The surface covered by the binder consisted of β-strands, their connecting loops and the edge of a helix, with charged side chains lying among exposed hydrophobic ones. It belonged to a cytosolic fatty-acid binding protein domain-containing protein from Medioppia subpectinata, and the binder was a nanobody. All structures and binding effects came from computer-generated models, and none was measured.

Target sequence: MTDFTGTYKVVSADNFDAFLKELGANDDMVAKLDPSTGQLTIKKNGPVYTLIQTSAMFDREVQFELGKEYEDKHLDGSPVKGLVIADGNKLIQTACIDGKELEVVRELNGDELIVTASFNGAVANGVYQRV

Starting nanobody: QVQLVESGGGLVQAGDSLRLSCAASGLISSIYVMGWFRQAPGREREFVASIISNTITLYGTDSVKGRFAISRDNAKNTMYLQMNSLKPEDTAVYYCAADRLVFSSDSAGYWGQGTQVTVSS

Structure prediction before any mutation:
């Protein structure tokens, strides 16, 4: 099993504004939720992963176990179920929102975490460096 | 109907800490976001911080994020704002707010009555 744990600082981020807008974020939220100045921490305690995202004006924390649905909420408050699986060096997160699939793939190559997020035709890319 | 009641305000010196509380009651199942706004005399009400579904925290500025921490206790239907390293410019009436949707820059669906925070130099 690839060890995804660690703290990763953003090196580059592209098209997250379009991705967030497809998810229903307004301009104020895009400015606050954009991860381009942030970091990502992945922790594991037994089977439970904790994913912590921080940036200039937001923090987000979610917990999950691989292969088990977890509860989350869409920006409009409606419930969403997510799922994370591991496939080699990739953590693949999916959720169904309004009948459309959200996908976030986190691929670990050495100390570099490559993130590809897609929803409704918008694709965002990020590169993070383990610190 | 949602009712919000703030507490914890007061007069403190610069550098001190305060913890504000906001107790929510009524039809709270319709609440998605809770947060804080503040209004200083002669200024427009401004967004301070919010917590969305216990997983996302938003702050109005970098300065607030570095000094203030918002949290929510769902068992007690209570939200807190821990304010550290207080400055005279933090002097304001602090309002608890809640909404079914995320806040706009200066608006929410439900408001408390406010609690005064005064920071002397």

Residues were numbered sequentially along each chain, without an antibody numbering scheme. Each mutant was built on the current lead, initially the starting nanobody, and compared with it.

The first mutant carried Y59R in CDR2, the second of the nanobody's three binding loops. The starting design could not be placed reliably on the target, so Y59 had no assignable partners. In silico, affinity declined relative to the current lead. The mutant's placement was also uncertain, leaving no contacts to explain the decline.

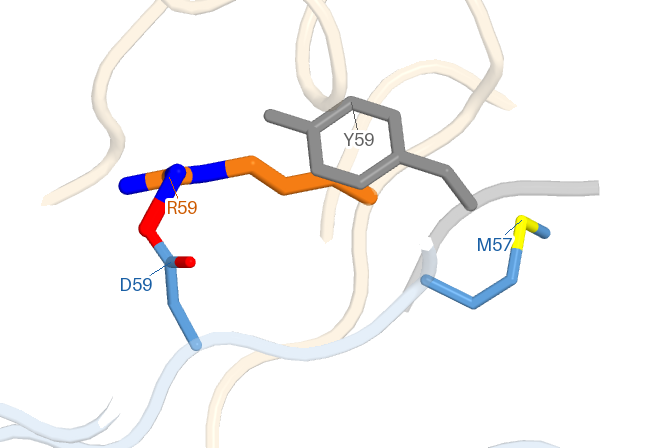
Y59R is shown near target M57 and D59, with the old side chain gray, the new one orange and target residues blue. Dashes in these pictures mark polar contacts in a single prediction; the description keeps to bonds found in a majority of the models.

T55D put a negative charge on another CDR2 position whose contacts were unknown. The change weakened predicted affinity for the target. No dependable binding mode emerged, so the cause remained open, although an aspartate might have been repelled by this surface's acidic residues.

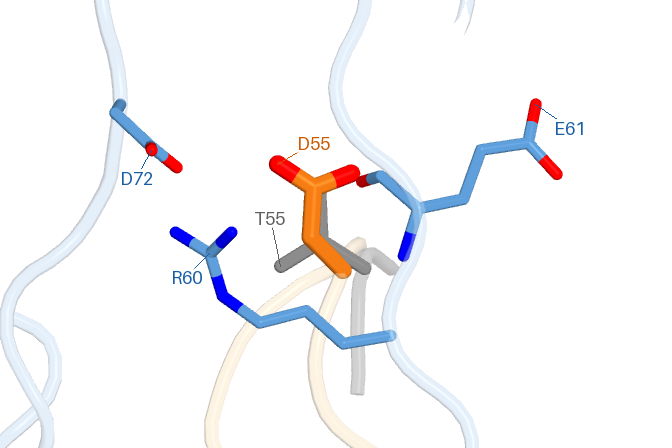
T55D is shown with target R60, E61 and D72.

Next, T55I was examined, replacing the same threonine with a larger, nonpolar side chain. Modelled binding was greatly enhanced, and the mutant became the current lead. The nanobody now had a defined position, with I55 forming a backbone-to-backbone hydrogen bond to target E61 and resting against target D72 and K73. Isoleucine probably suited the hydrocarbon portions of those charged residues and helped hold CDR2 beside the target strand.

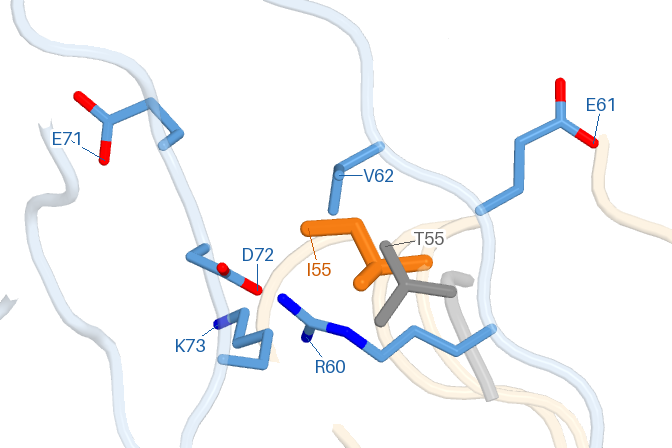
T55I is shown among target R60, E61, D72 and K73.

I52Y and I55V were made together in CDR2. I52 had lain against target K73 and G77, and I55 against target E61, D72 and K73. With this pair, the binder was predicted to bind far less tightly. It lost its defined position, perhaps because tyrosine crowded the interface, because valine covered too little of it, or both.

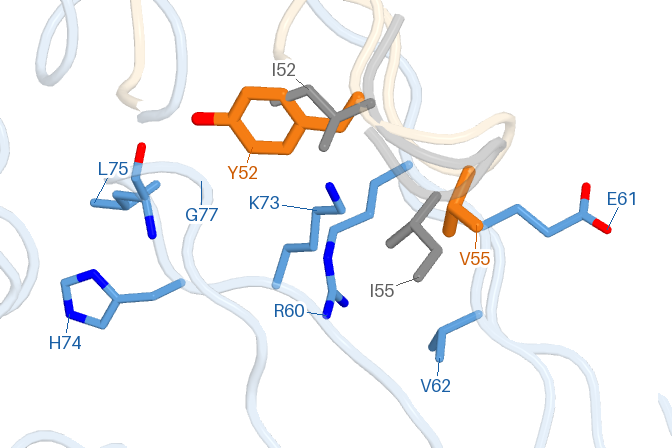
I55V and I52Y are shown with target E61, K73, L75 and G77.

Another mutant combined I55Y with Y59Q. I55 had contacted target E61, D72 and K73, while the backbone of Y59 had bonded to that of target M57. The variant was expected to bind much more weakly than the current lead. The model gave no trustworthy complex. A ring may have fitted poorly at position 55, but its effect could not be separated from that of the glutamine.

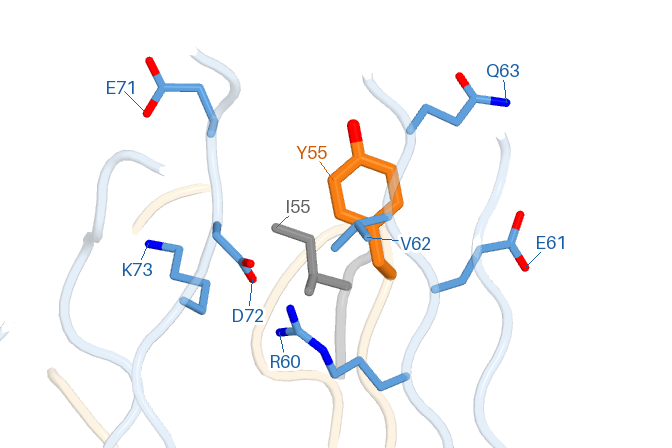
I55Y is laid onto the earlier design's pose, beside target E61, D72 and K73.

L58A shortened a CDR2 leucine that had nestled against target M29 and F58. Computed binding worsened sharply. The nanobody no longer settled into a clear orientation. Since this change was made alone, it suggested that covering the methionine and phenylalanine was an important anchor, and that alanine's methyl group was too small for the job.

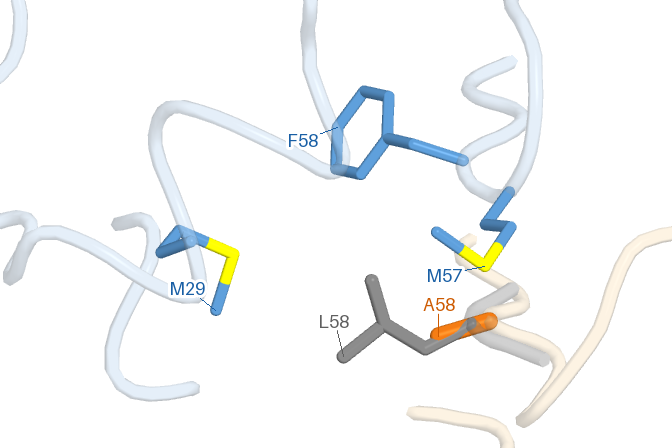
L58A is overlaid on the earlier design's pose, near target M29, M57 and F58.

T57V and Y59E altered CDR2 residues that had paired through their backbones with target D59 and M57, respectively. In silico, affinity fell far below that of the current lead. No new contacts could be assigned. Glutamate near target D59 could have caused charge repulsion, though the loss of threonine's hydroxyl might also have mattered.

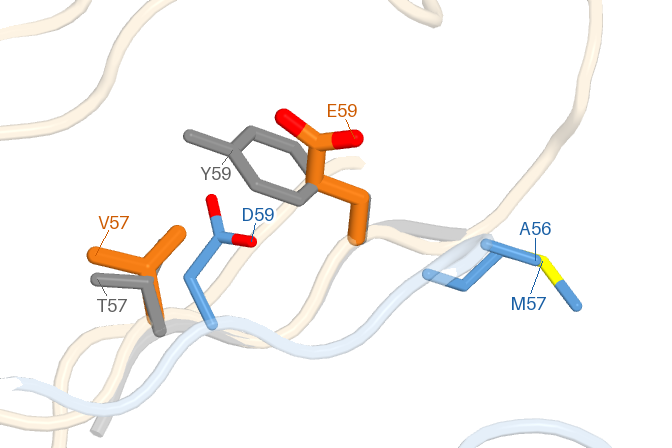
T57V and Y59E are laid onto the earlier design's pose, with target A56, M57 and D59.

N54P was paired with Y59L. In CDR2, N54 had only grazed target E61, whereas Y59 had shared a backbone hydrogen bond with target M57. The pair greatly weakened predicted affinity. The binding mode became uncertain. Proline may have distorted the loop, or leucine may have been a poor substitute for an aromatic ring.

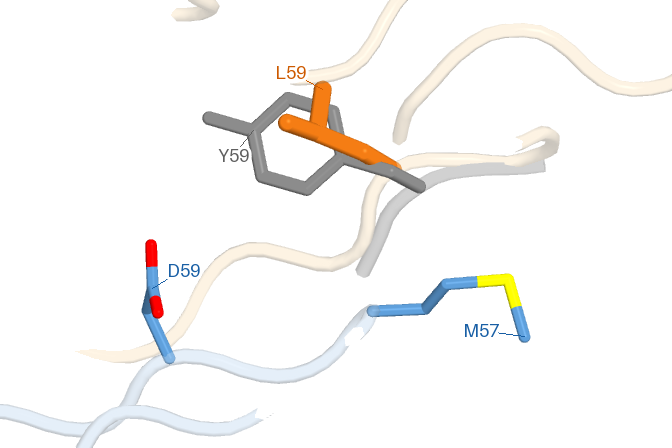
Y59L is superimposed on the earlier design's pose, next to target M57 and D59.

I52V and Y59W were then examined. I52 had touched target K73 and G77, and Y59 had offered only its backbone bond to target M57. Modelled binding was greatly enhanced, and both changes entered the current lead.

V52 kept the same partners. W59 retained the backbone bond, lay against target M57 and hydrogen-bonded to target D59. The nanobody framework also joined in, its D62 touching target M57 and its K65 bonding to the backbone of target A56. Tryptophan offers a broad face for methionine and a ring NH for aspartate, which plausibly explained the gain, although the valine's share was not isolated.

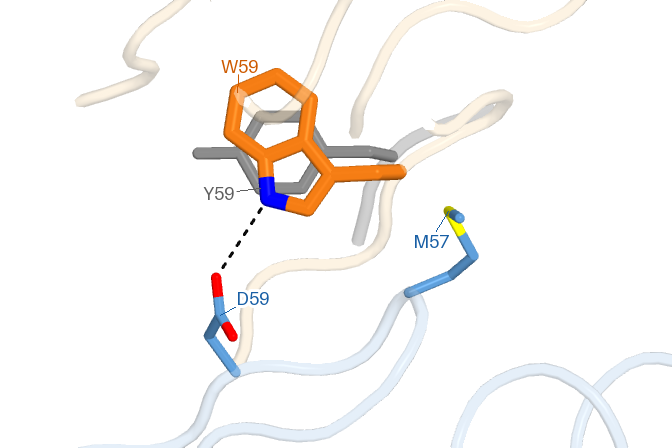
Y59W is shown beside target M57 and D59.

Y32L in CDR1 was combined with T57W. Y32 had covered target G77, S78 and P79, and T57 had paired with the backbone of target D59. With these changes, the modelled binder appeared to bind much less tightly. W57 kept the backbone bond and spread over target D59, R60 and E61, but L32 merely brushed target K73 and G77. Binder V52 lost both of those partners, and binder I56 lost target K73. The added contact along the strand apparently failed to offset these losses.

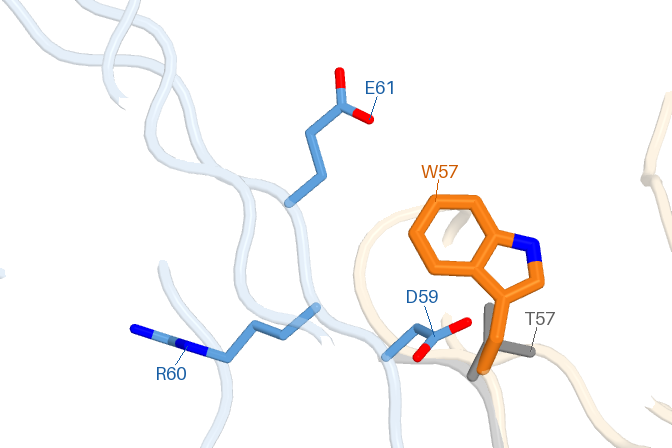
T57W is shown along target D59, R60 and E61.

I55P and L58F came next. I55 had bonded to target E61 and leaned on target D72 and K73, while L58 had covered target M29 and F58. The variant was expected to show far weaker binding than the current lead. Its placement was unreliable. Proline lacks the backbone NH used in strand pairing, and phenylalanine might have been too bulky, so either change could have been responsible.

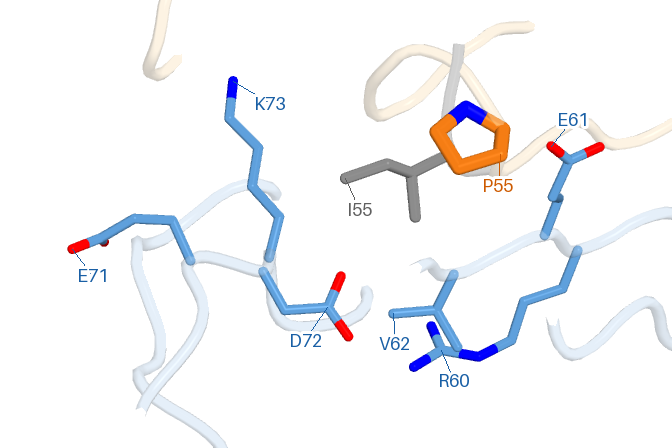
I55P is shown among target R60, E61, D72 and K73.

Y32F and I56D altered the tyrosine lying over target G77, S78 and P79 and a CDR2 isoleucine touching target F58 and K73. Predicted binding worsened greatly. No convincing complex was obtained. Burying a charge against the target's phenylalanine seemed a likely cost, but a role for the missing tyrosine hydroxyl could not be excluded.

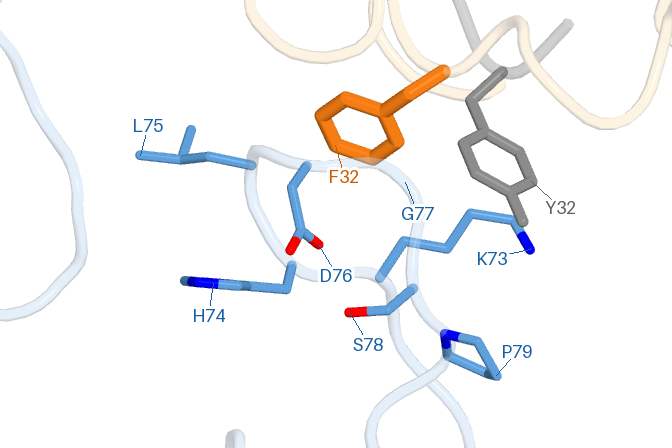
Y32F is shown with the target segment from K73 to P79.

V33W was made alongside W59Y. V33, in CDR1, had scarcely reached target D76, while W59 had engaged target M57 and D59. In silico, affinity dropped steeply relative to the current lead. W33 found no stable partner, and Y59 kept its contacts with target M57 but lacked the bond to target D59. Binder S105 gained a hydrogen bond to target D28, yet the framework contacts of D62 and K65 disappeared, as did that of binder L101 with target D76. Removing tryptophan at 59 may have loosened the interface, though extra bulk at 33 could also have shifted it.

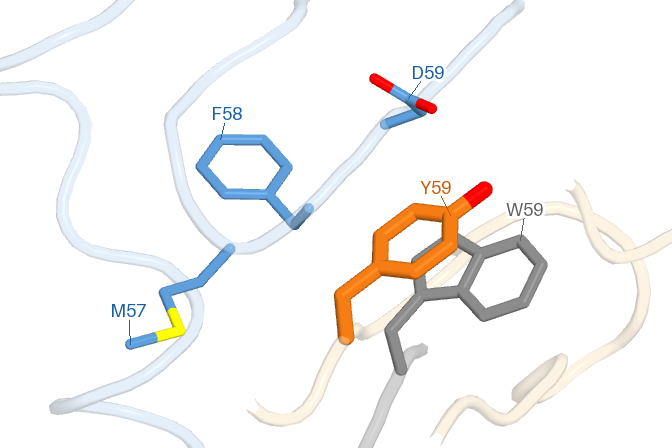
W59Y is shown next to target M57, F58 and D59.

Y32W and T57Y enlarged two side chains. Y32 had rested on target G77, S78 and P79, and T57 had met target D59 only through the backbone. The pair improved predicted affinity, and both changes were carried into the current lead. W32 covered the same target residues, while Y57 kept the backbone bond and also pressed against target D59. The larger rings probably buried more surface without displacing their neighbors, but neither could be credited alone.

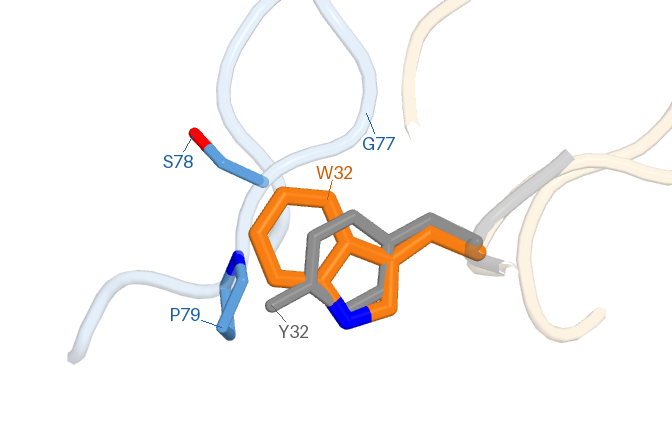
Y32W is shown with target G77, S78 and P79.

V102R was examined in CDR3, where the valine had both touched target D76 and bonded to its backbone. Computed binding was greatly diminished. R102 preserved the backbone bond, but lay against target M29 instead of target D76 and formed no salt bridge. The likely cost was trading a compact contact for a long, charged side chain beside a hydrophobic residue.

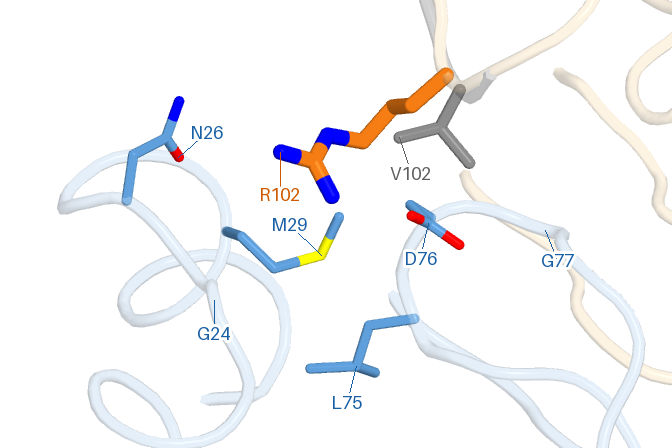
V102R is shown among target M29, L75, D76 and G77.

Y57T and W59Y restored two starting residues. Y57 had contacted target D59, and in the current lead W59 had engaged target K32, M57 and D59. With these reversions, the binder was predicted to bind far less tightly. Only the backbone bonds to target D59 and M57 survived at these positions, and binder D62 and K65 lost their contacts with target M57 and A56. Strand pairing alone apparently could not replace what the larger side chains supplied.

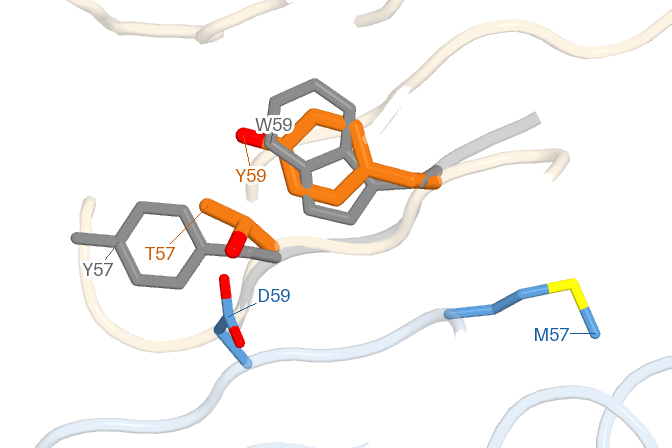
W59Y and Y57T are shown beside target M57 and D59.

V52Y was combined with L101R. V52 had sat against target K73 and G77, and L101, in CDR3, against target D76. Modelled binding worsened markedly. The nanobody's position could no longer be determined. Both mutants with tyrosine at 52 had behaved this way, which was consistent with limited room there, but each had carried a second change.

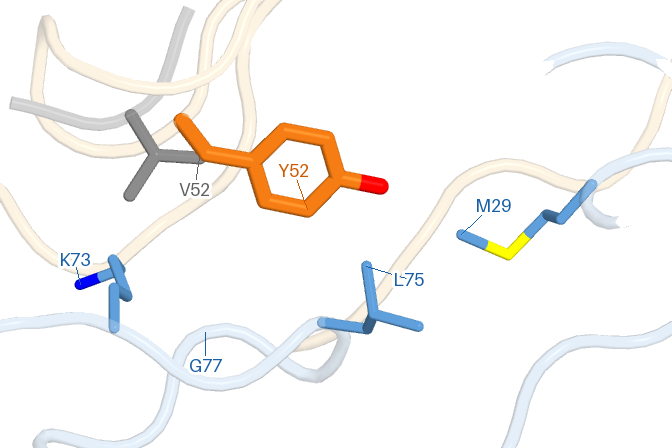
V52Y is shown with target M29, K73, L75 and G77.

The best design overall carried Y32W, I52V, T55I, T57Y and Y59W. It was predicted to bind far better than the starting nanobody, and its interface was modelled with confidence.

Final nanobody: QVQLVESGGGLVQAGDSLRLSCAASGLISSIWVMGWFRQAPGREREFVASIVSNIIYLWGTDSVKGRFAISRDNAKNTMYLQMNSLKPEDTAVYYCAADRLVFSSDSAGYWGQGTQVTVSS

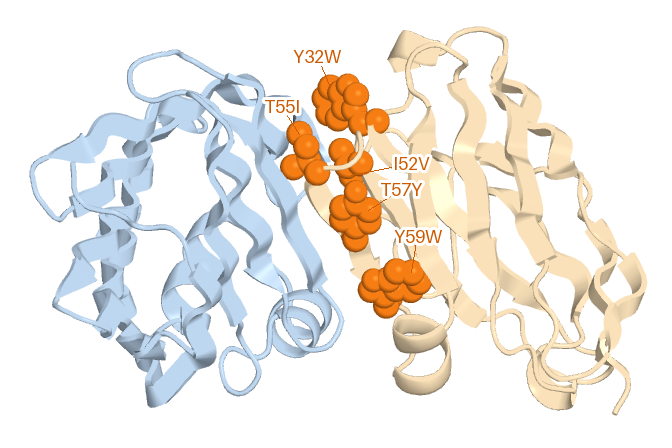
The whole final complex is shown with the target pale blue, the binder pale orange and side chains that differ from the start as orange spheres.

Taken together, the predictions favored a binder whose CDR2 ran alongside the target strand, with binder positions 55, 57 and 59 bonding to the backbones of target E61, D59 and M57. The preferred side chains were isoleucine at 55, tyrosine at 57 and tryptophan at 59, although only the isoleucine's benefit was isolated. Between them, aliphatic I56 and L58 covered target F58, K73 and M29.

Around that core, the models favored a compact hydrophobic residue at binder position 52, a broad aromatic ring at 32 over target G77 to P79, and nonpolar L101 and V102 against target D76. The framework also took part in the final complex, with D62 against target M57 and K65 forming hydrogen bonds to the backbones of target S55 and A56 and a salt bridge to target D59.

The predictions most directly disfavored trimming binder L58 to alanine, or placing aspartate at 55 or arginine at 59 or 102. Acidic neighbors on the target were thus not enough to make a positive charge useful. Less certainly, because the changes came in pairs, they also argued against proline at 54 or 55, tyrosine at 52, aspartate at 56 and a smaller side chain at 32.